An aspartate on a short helix, flanked by exposed leucines and a phenylalanine, marks the site where a nanobody (VHH) is modelled against a 2Fe-2S ferredoxin-type domain-containing protein from Gammaproteobacteria. All structures and changes in binding described here are computed predictions, and none is a measurement.

Target sequence: MPQLNCIDPREQAIEVTFNPGETILQATHRAGVDGILAECGGGCSCATCHVILDHTWDGTLVGPSTQELDMLSFAVDPTPHSRLACQVELSDKHDGLSLSVAKRQY

Starting nanobody: EVQLVESGGGLVQPGGSLTLSCAASGFTELIHAYAWYRQAPGKKRELVAGITKTGVIKYADSVKGRFTISRDNAKNSVYLQMNSLRAEDTAVYYCAAFLYDEEVGGIYDYWGQGTLVTVSS

Folding the sequences together gives this model.
Amino acid sequence: MPQLNCIDPREQAIEVTFNPGETILQATHRAGVDGILAECGGGCSCATCHVILDHTWDGTLVGPSTQELDMLSFAVDPTPHSRLACQVELSDKHDGLSLSVAKRQY
Amino acid sequence: EVQLVESGGGLVQPGGSLTLSCAASGFTELIHAYAWYRQAPGKKRELVAGITKTGVIKYADSVKGRFTISRDNAKNSVYLQMNSLRAEDTAVYYCAAFLYDEEVGGIYDYWGQGTLVTVSS
Repeated sequence: MPQLNCIDPREQAIEVTFNPGETILQATHRAGVDGILAECGGGCSCATCHVILDHTWDGTLVGPSTQELDMLSFAVDPTPHSRLACQVELSDKHDGLSLSVAKRQY
Repeated sequence: EVQLVESGGGLVQPGGSLTLSCAASGFTELIHAYAWYRQAPGKKRELVAGITKTGVIKYADSVKGRFTISRDNAKNSVYLQMNSLRAEDTAVYYCAAFLYDEEVGGIYDYWGQGTLVTVSS
């Protein structure tokens, strides 16, 4: 089964099993990862599902849409590798993807 | 690379008004959004207002109705009109620019050095 390697806001490492075709938000929510608020429920109308991808995975994912960029620009402490978890779709090629949850969503 | 220079800070009485300005230079064509943040002593930096190139605008709840963000694309400038100022608005205000560079696949932000706003009797 493909897995994400996720660091939560308390720096605990969590392996998250995912199904190809689902988003980072869907997989991390099912696994009970702390700190991803997603107050809009994944509708890309908030910036409270902010995660930071490991830079070694740059270029392996579809880049953010204009809608994601609008919301991401309002996220707390965005970084070059920041994404909104609800907007990142996973496939089999993302087995081993490393990410951390943003320390604050507000 | 982008450089941001803020101006317009100062001392003002409660109930007063100030306009902050931020001029951007450098690779300004890549800027997706401008934002104003503020940081009061002993507090974390917080978003005050933001405006994207697609016209999305956001305000912190604490300033909604009192502050207005705007931009002038011809001057590569963003402004924050601050009305009905209160003591709790005292902070260093920072201009920030959010960029996405599709060619290198990176998200970047750039920050000004800040301008102090003091609201005191």

Numbering runs sequentially along each chain and follows no antibody scheme. At the start, binder H32 in CDR1 and T52 and T54 in CDR2 hydrogen-bond to the aspartate, target D70. Binder L47, T52, V56 and K58 surround target F74, while CDR3 lies against target P64, L69, L72 and P78. Each round modifies the working design, meaning the best so far, and is compared with it.

Round 1 makes the substitutions T52L+F98T. Binder T52 hydrogen-bonds to target D70 and touches F74, and binder F98, in CDR3, rests on target P78. What happens to predicted binding is that it drops sharply, and the pair is discarded. The variant cannot be placed reliably on the target, so its contacts are unknown. Losing the hydroxyl at 52, the ring at 98 or both could be responsible.

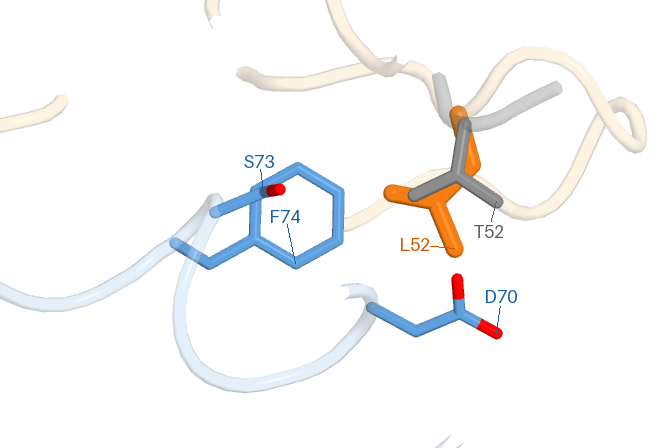
T52L beside target D70, S73 and F74, with the old side chain gray, the new one orange and target residues blue. Each close-up shows one of several predicted models, with close polar atoms joined by dashes; only those that persist from model to model count as bonds in the text.

Round 2 tests F98L+G106I in CDR3, where F98 meets target P78 and G106 only grazes target P80. The variant's modelled engagement with the target likely remains steady, and the starting sequence stays in place. Binder L98 reaches target S73 and P78, and I106 lies against P80, but binder I107 leaves target L72. Gains and losses in nonpolar contact may cancel, although neither substitution is assessed alone.

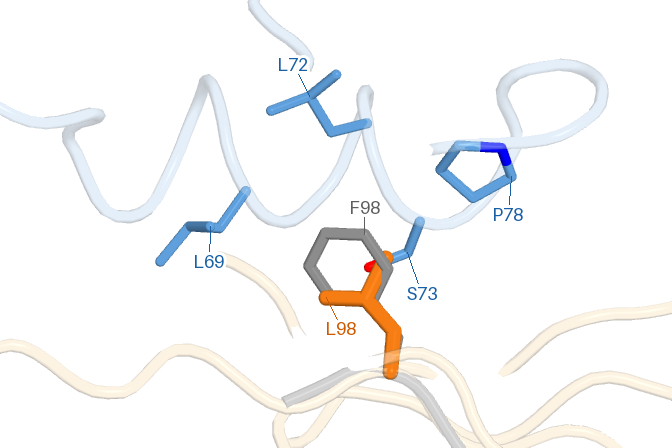
F98L with target L69, L72, S73 and P78.

Round 3 concerns binder D109, a CDR3 residue with no lasting target contact. The substitution is D109L, and its computed consequence is that binding improves. The leucine settles against target P78, and binder I107 gains contact with target S82. A nonpolar side chain probably covers the proline ring more favorably than a carboxylate, which prefers to stay hydrated. D109L enters the working design.

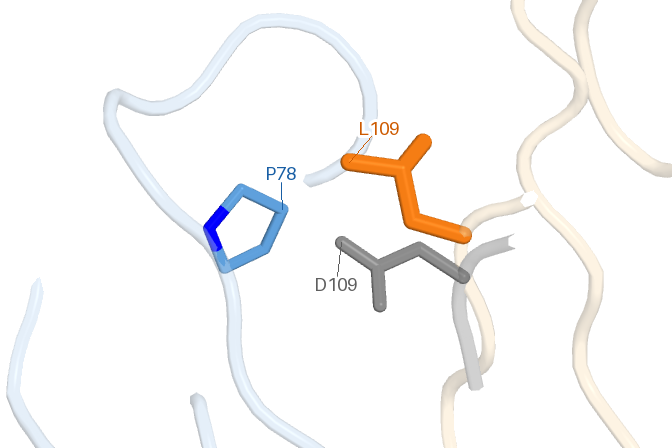
D109L with target P78.

Round 4 introduces G105Q+G106L at two CDR3 glycines that only brush target P80. Predicted binding strength seems higher than for the working design, and both substitutions are carried forward. Binder L106 sits against target P80, while Q105 skims target G59, L61, V62, G63 and P80. Covering this proline may help, as may stiffening the loop by replacing glycines, but the credit cannot be divided between the two.

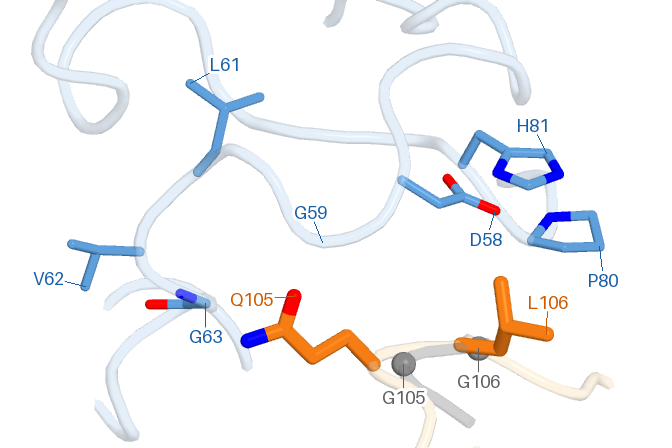
G105Q+G106L with target D58, G59, L61, V62, G63, P80 and H81.

Round 5 makes F98V. In the working design as it now stands, the binder's F98 ring nestles among target L69, L72, S73 and P78. Predicted binding goes down, so phenylalanine stays. Valine retains only S73, binder V56 parts from target F74, and binder I107 loses its packing against target P80 and S82. The short, branched side chain appears unable to span the gap between the target's helix and loop.

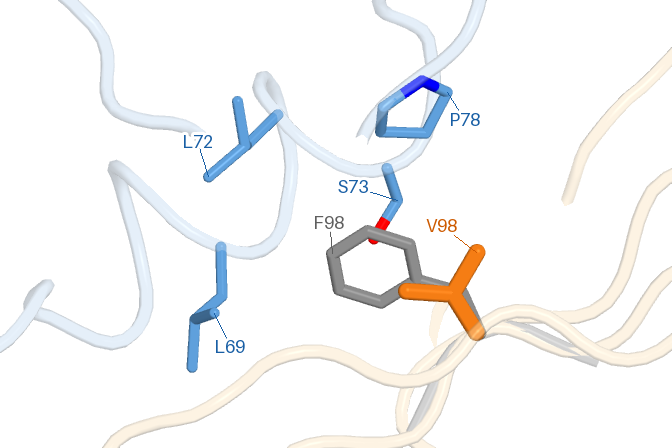
F98V with target L69, L72, S73 and P78.

Round 6 combines H32Y+Y100E. Binder H32 touches target L69 and hydrogen-bonds to both the side chain and backbone of D70, while binder Y100, in CDR3, covers target P64 and L69. Modelled engagement likely fades considerably, and neither substitution is kept. Y32 still bonds to the D70 side chain but trades the backbone of D70 for that of target T66. E100 keeps L69 without P64, and binder I107 loses its backbone hydrogen bond to target P80 and its contact with S82. A charge on a nonpolar patch and a bulkier ring beside D70 are both plausible causes.

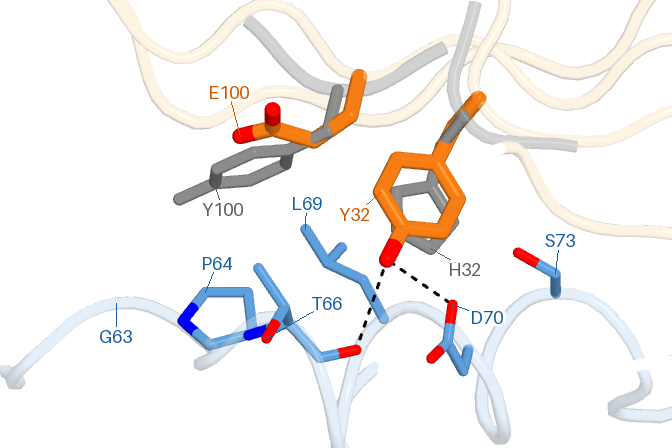
H32Y+Y100E with target G63, P64, T66, L69, D70 and S73.

Round 7 applies T54K to a CDR2 threonine that touches and hydrogen-bonds to target D70. The predicted consequence is that binding worsens, and T54 is retained. The lysine lies against target T66 and forms no salt bridge with D70. Binder T52 also loses its hydrogen bond to D70, V56 its contact with D70, and I107 its contact with target L72. A complementary charge apparently cannot replace a short, well-placed donor here.

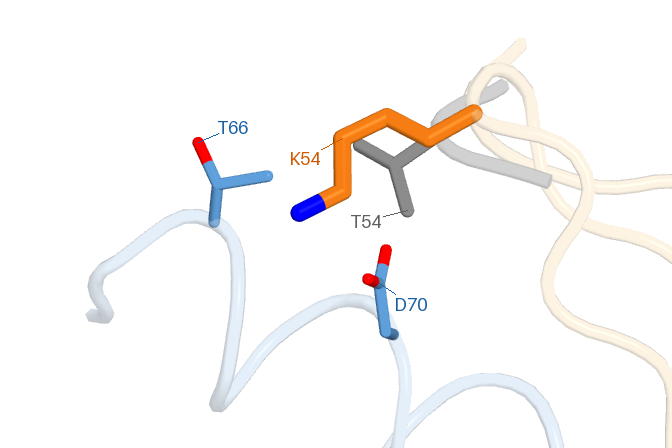
T54K with target T66 and D70.

Round 8 tries F98M, replacing the ring that contacts target L69, L72, S73 and P78. Computed binding strength seems lower than for the working design, which is unchanged. Methionine holds L69 and S73 but misses L72 and P78, and binder I107 separates from target L72 and S82. A slender, flexible chain probably fills this space less completely than a broad ring, despite being hydrophobic.

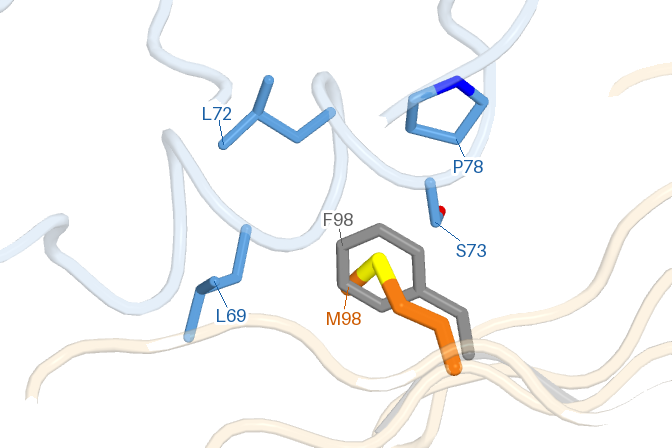
F98M with target L69, L72, S73 and P78.

Round 9 makes T54S, removing a methyl group from the threonine that leans on and hydrogen-bonds to target D70. What happens to predicted binding is that it stays about where it was, and the working design keeps threonine. Serine preserves the hydrogen bond without the packing, which suggests that the hydroxyl is the useful part of this side chain.

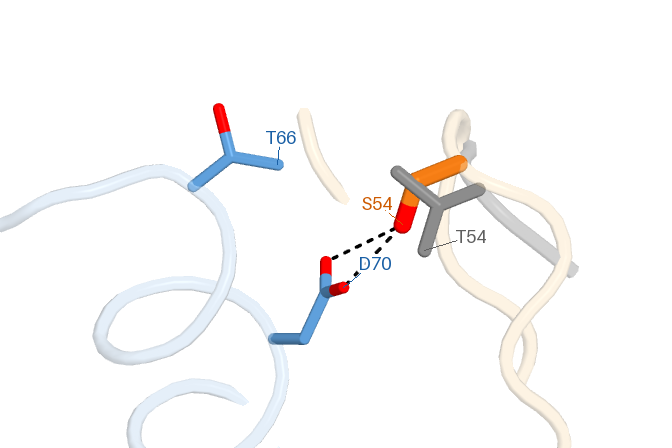
T54S with target T66 and D70.

Round 10 tests T52R in CDR2, where the threonine hydrogen-bonds to target D70 and touches F74. The variant's engagement is expected to fade steeply, and it is set aside. Arginine still touches both residues, but its hydrogen bond goes to the D70 backbone instead of the carboxylate. Binder T54 and V56 lose their packing against D70, and V56 also leaves F74. The long side chain probably crowds its neighbors away from the helix.

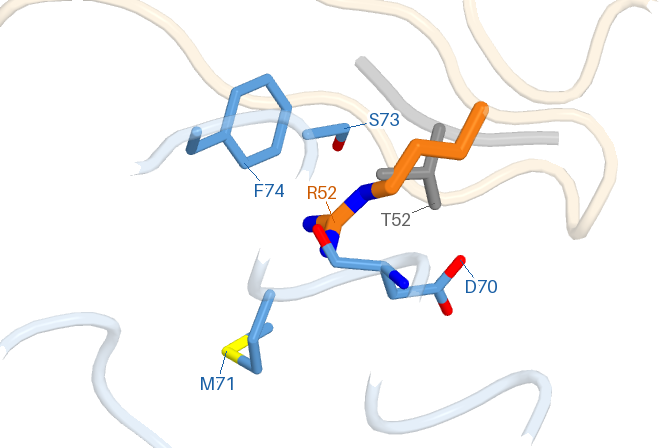
T52R with target D70, M71, S73 and F74.

Round 11 examines I107M. This CDR3 isoleucine contacts target L72, T79, P80 and S82, and its backbone hydrogen-bonds to that of P80. In the prediction binding worsens, so isoleucine remains. Methionine gives up T79 and the backbone bond, and binder F98 loses target L69. The compact, branched isoleucine may hold the loop in a position that serves both the backbone pairing and the nearby ring.

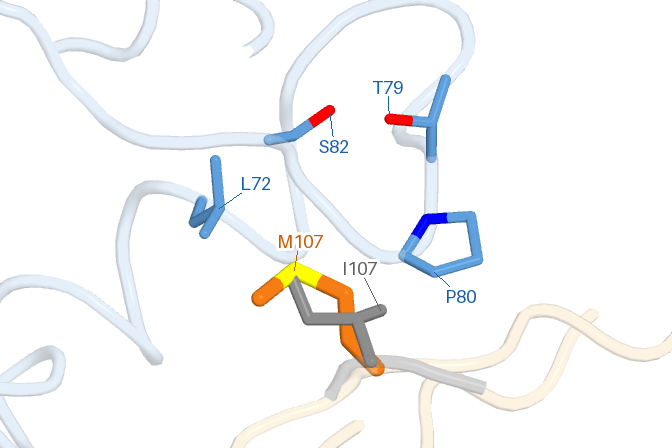
I107M with target L72, T79, P80 and S82.

Round 12 makes I51L at a CDR2 residue in only marginal contact with target F74. Predicted binding strength seems level with that of the working design, and the substitution is not adopted. Leucine is just as peripheral to F74, so exchanging these similar side chains probably changes little that the target encounters.

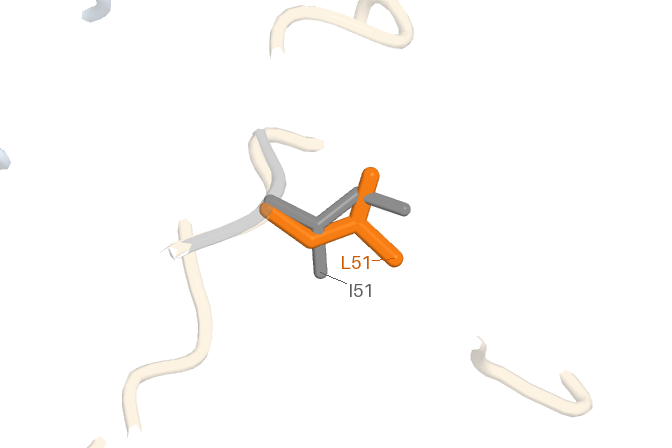
I51L, with no target residue near enough to be drawn.

Round 13 pairs L106R+I107W in CDR3. Binder L106 rests on target P80, while I107 touches target L72, T79, P80 and S82 and pairs with the P80 backbone. Predicted binding goes down by a wide margin, and the pair is dropped. R106 forms a salt bridge with target D58 and touches P80 and H81. W107 keeps L72, P80 and the backbone bond but exchanges T79 and S82 for target L69, which binder F98 loses. The indole may intrude on F98, though the arginine cannot be cleared of a share, and the new salt bridge evidently does not compensate.

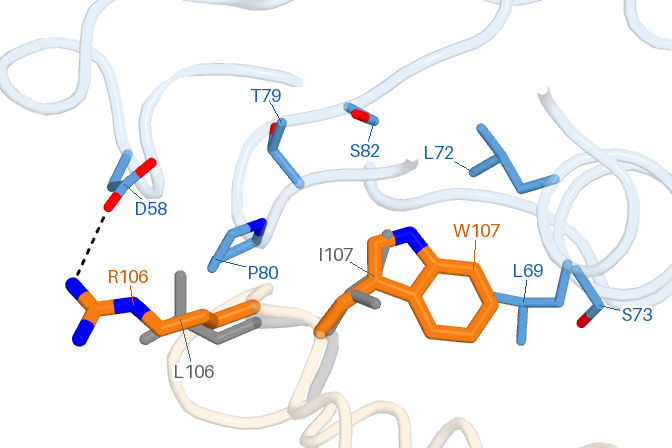
L106R+I107W with target D58, L69, L72, S73, T79, P80 and S82.

Round 14 introduces F98A where the binder's ring meets target L69, L72, S73 and P78. Modelled engagement likely fades greatly, and F98 stays. Alanine scarcely reaches S73. Binder I107 picks up target L69 while losing its packing against P80 and S82, and binder V56 leaves target F74. The missing ring probably leaves a hollow toward which the neighboring isoleucine shifts.

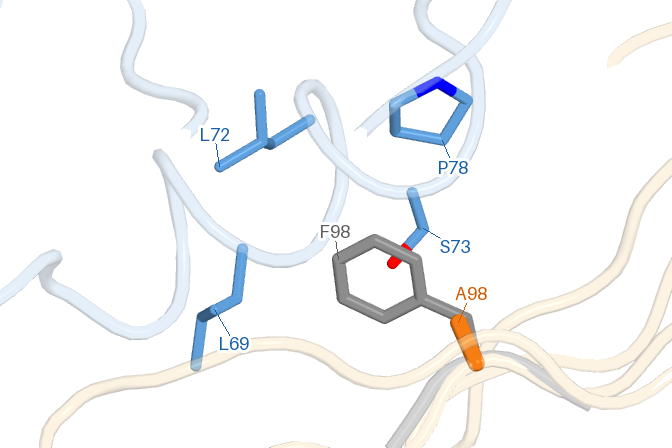
F98A with target L69, L72, S73 and P78.

Round 15 turns to F98Q, putting an amide in place of the ring among target L69, L72, S73 and P78. The computed consequence is that binding worsens severely, and the variant is rejected. Glutamine touches and hydrogen-bonds to S73 alone, and binder I107 loses target L72 and S82. The polar bond seems a poor exchange for covering the leucines and proline.

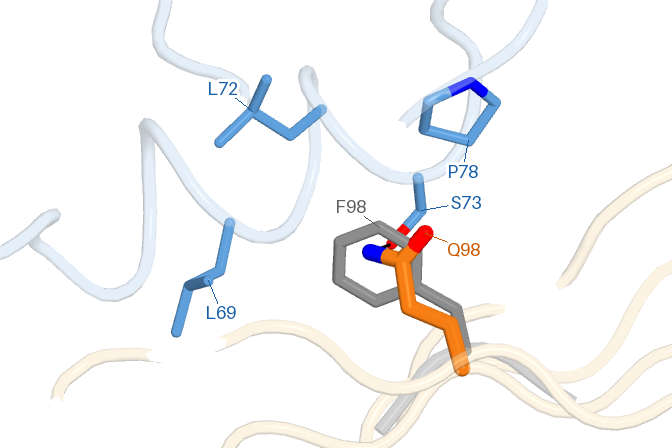
F98Q with target L69, L72, S73 and P78.

Round 16 makes F98D, again replacing the ring that touches target L69, L72, S73 and P78. Predicted binding strength seems far lower than for the working design, which stands. Aspartate offers only a hydrogen bond to S73. Binder Q105 gains a bond to the backbone of target G59, while I107 leaves target L72. Dehydrating a carboxylate in these nonpolar surroundings probably adds to the cost of the lost packing.

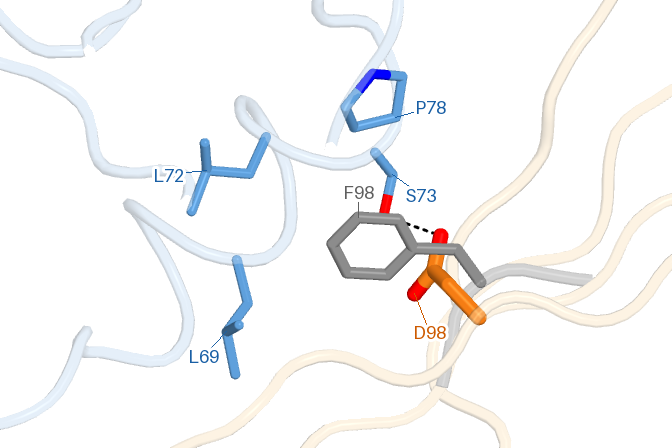
F98D with target L69, L72, S73 and P78.

Round 17 combines T54H+F98M, replacing a hydrogen-bond partner of target D70 and the ring against target L69, L72, S73 and P78. What happens to predicted binding is that it goes down, and neither substitution is kept. Binder H54 touches target T66 instead of D70, M98 holds only L69 and S73, and I107 loses target L72 and S82. Because F98M is unfavorable alone, the histidine's share is uncertain.

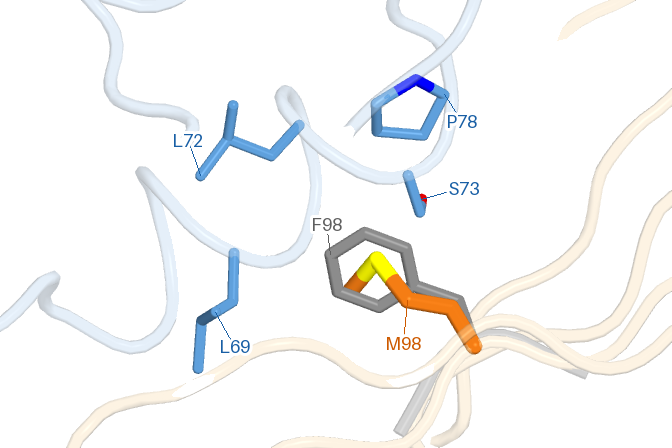
F98M, from the pair T54H+F98M, with target L69, L72, S73 and P78.

Round 18 tests F98H, exchanging the phenyl ring among target L69, L72, S73 and P78 for an imidazole. Engagement is predicted to fade strongly, and phenylalanine is retained. Histidine touches S73 and bonds to its backbone but misses the leucines and proline, and binder I107 loses target S82. Aromatic character is apparently insufficient when the ring is smaller and polar.

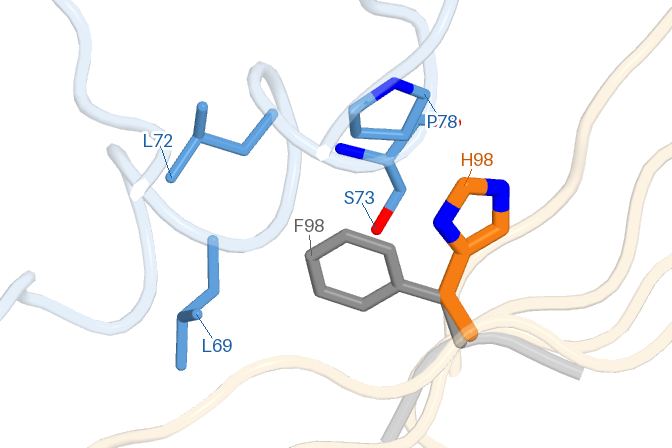
F98H with target L69, L72, S73 and P78.

The best design overall is the one reached in round 4, carrying G105Q+G106L+D109L. It is predicted to bind far better than the starting nanobody, with moderate confidence in the modelled interface.

Final nanobody: EVQLVESGGGLVQPGGSLTLSCAASGFTELIHAYAWYRQAPGKKRELVAGITKTGVIKYADSVKGRFTISRDNAKNSVYLQMNSLRAEDTAVYYCAAFLYDEEVQLIYLYWGQGTLVTVSS

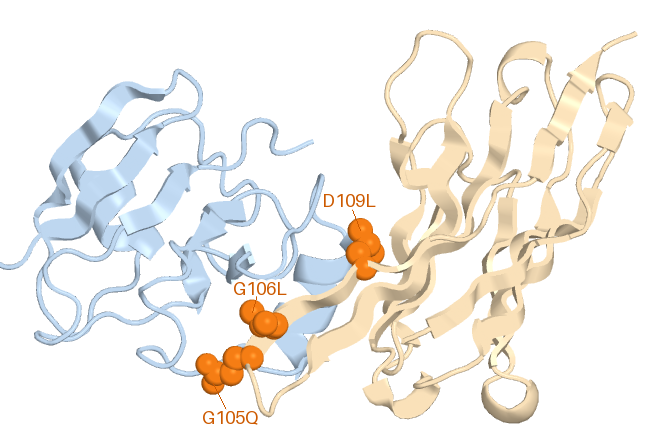
The whole final complex, with the target pale blue, the binder pale orange and the side chains that differ from the start as orange spheres.

The predictions favor a binder that meets target D70 with compact hydrogen-bond donors and covers the surrounding surface with nonpolar side chains. Binder H32, T52 and T54 supply the donors, with serine about as good at 54, while L47, V56 and K58 enclose target F74. In CDR3, F98 bridges target L69, L72, S73 and P78, Y100 covers P64 and L69, and I107 fits the target loop around P80 through both side chain and backbone. The predicted gains come at the edge of this patch, from binder L109 on target P78 and from the Q105 and L106 pair near target P80.

The predictions disfavor long, basic side chains at binder positions 52 and 54, methionine at 107, and the pairs H32Y+Y100E and L106R+I107W. At 98 they favor a large hydrophobic ring: valine and methionine cost binding, alanine and polar residues cost much more, and leucine appears tolerated in its only test, alongside G106I in the starting design. New hydrogen bonds or salt bridges are best avoided when they come at the expense of this nonpolar packing.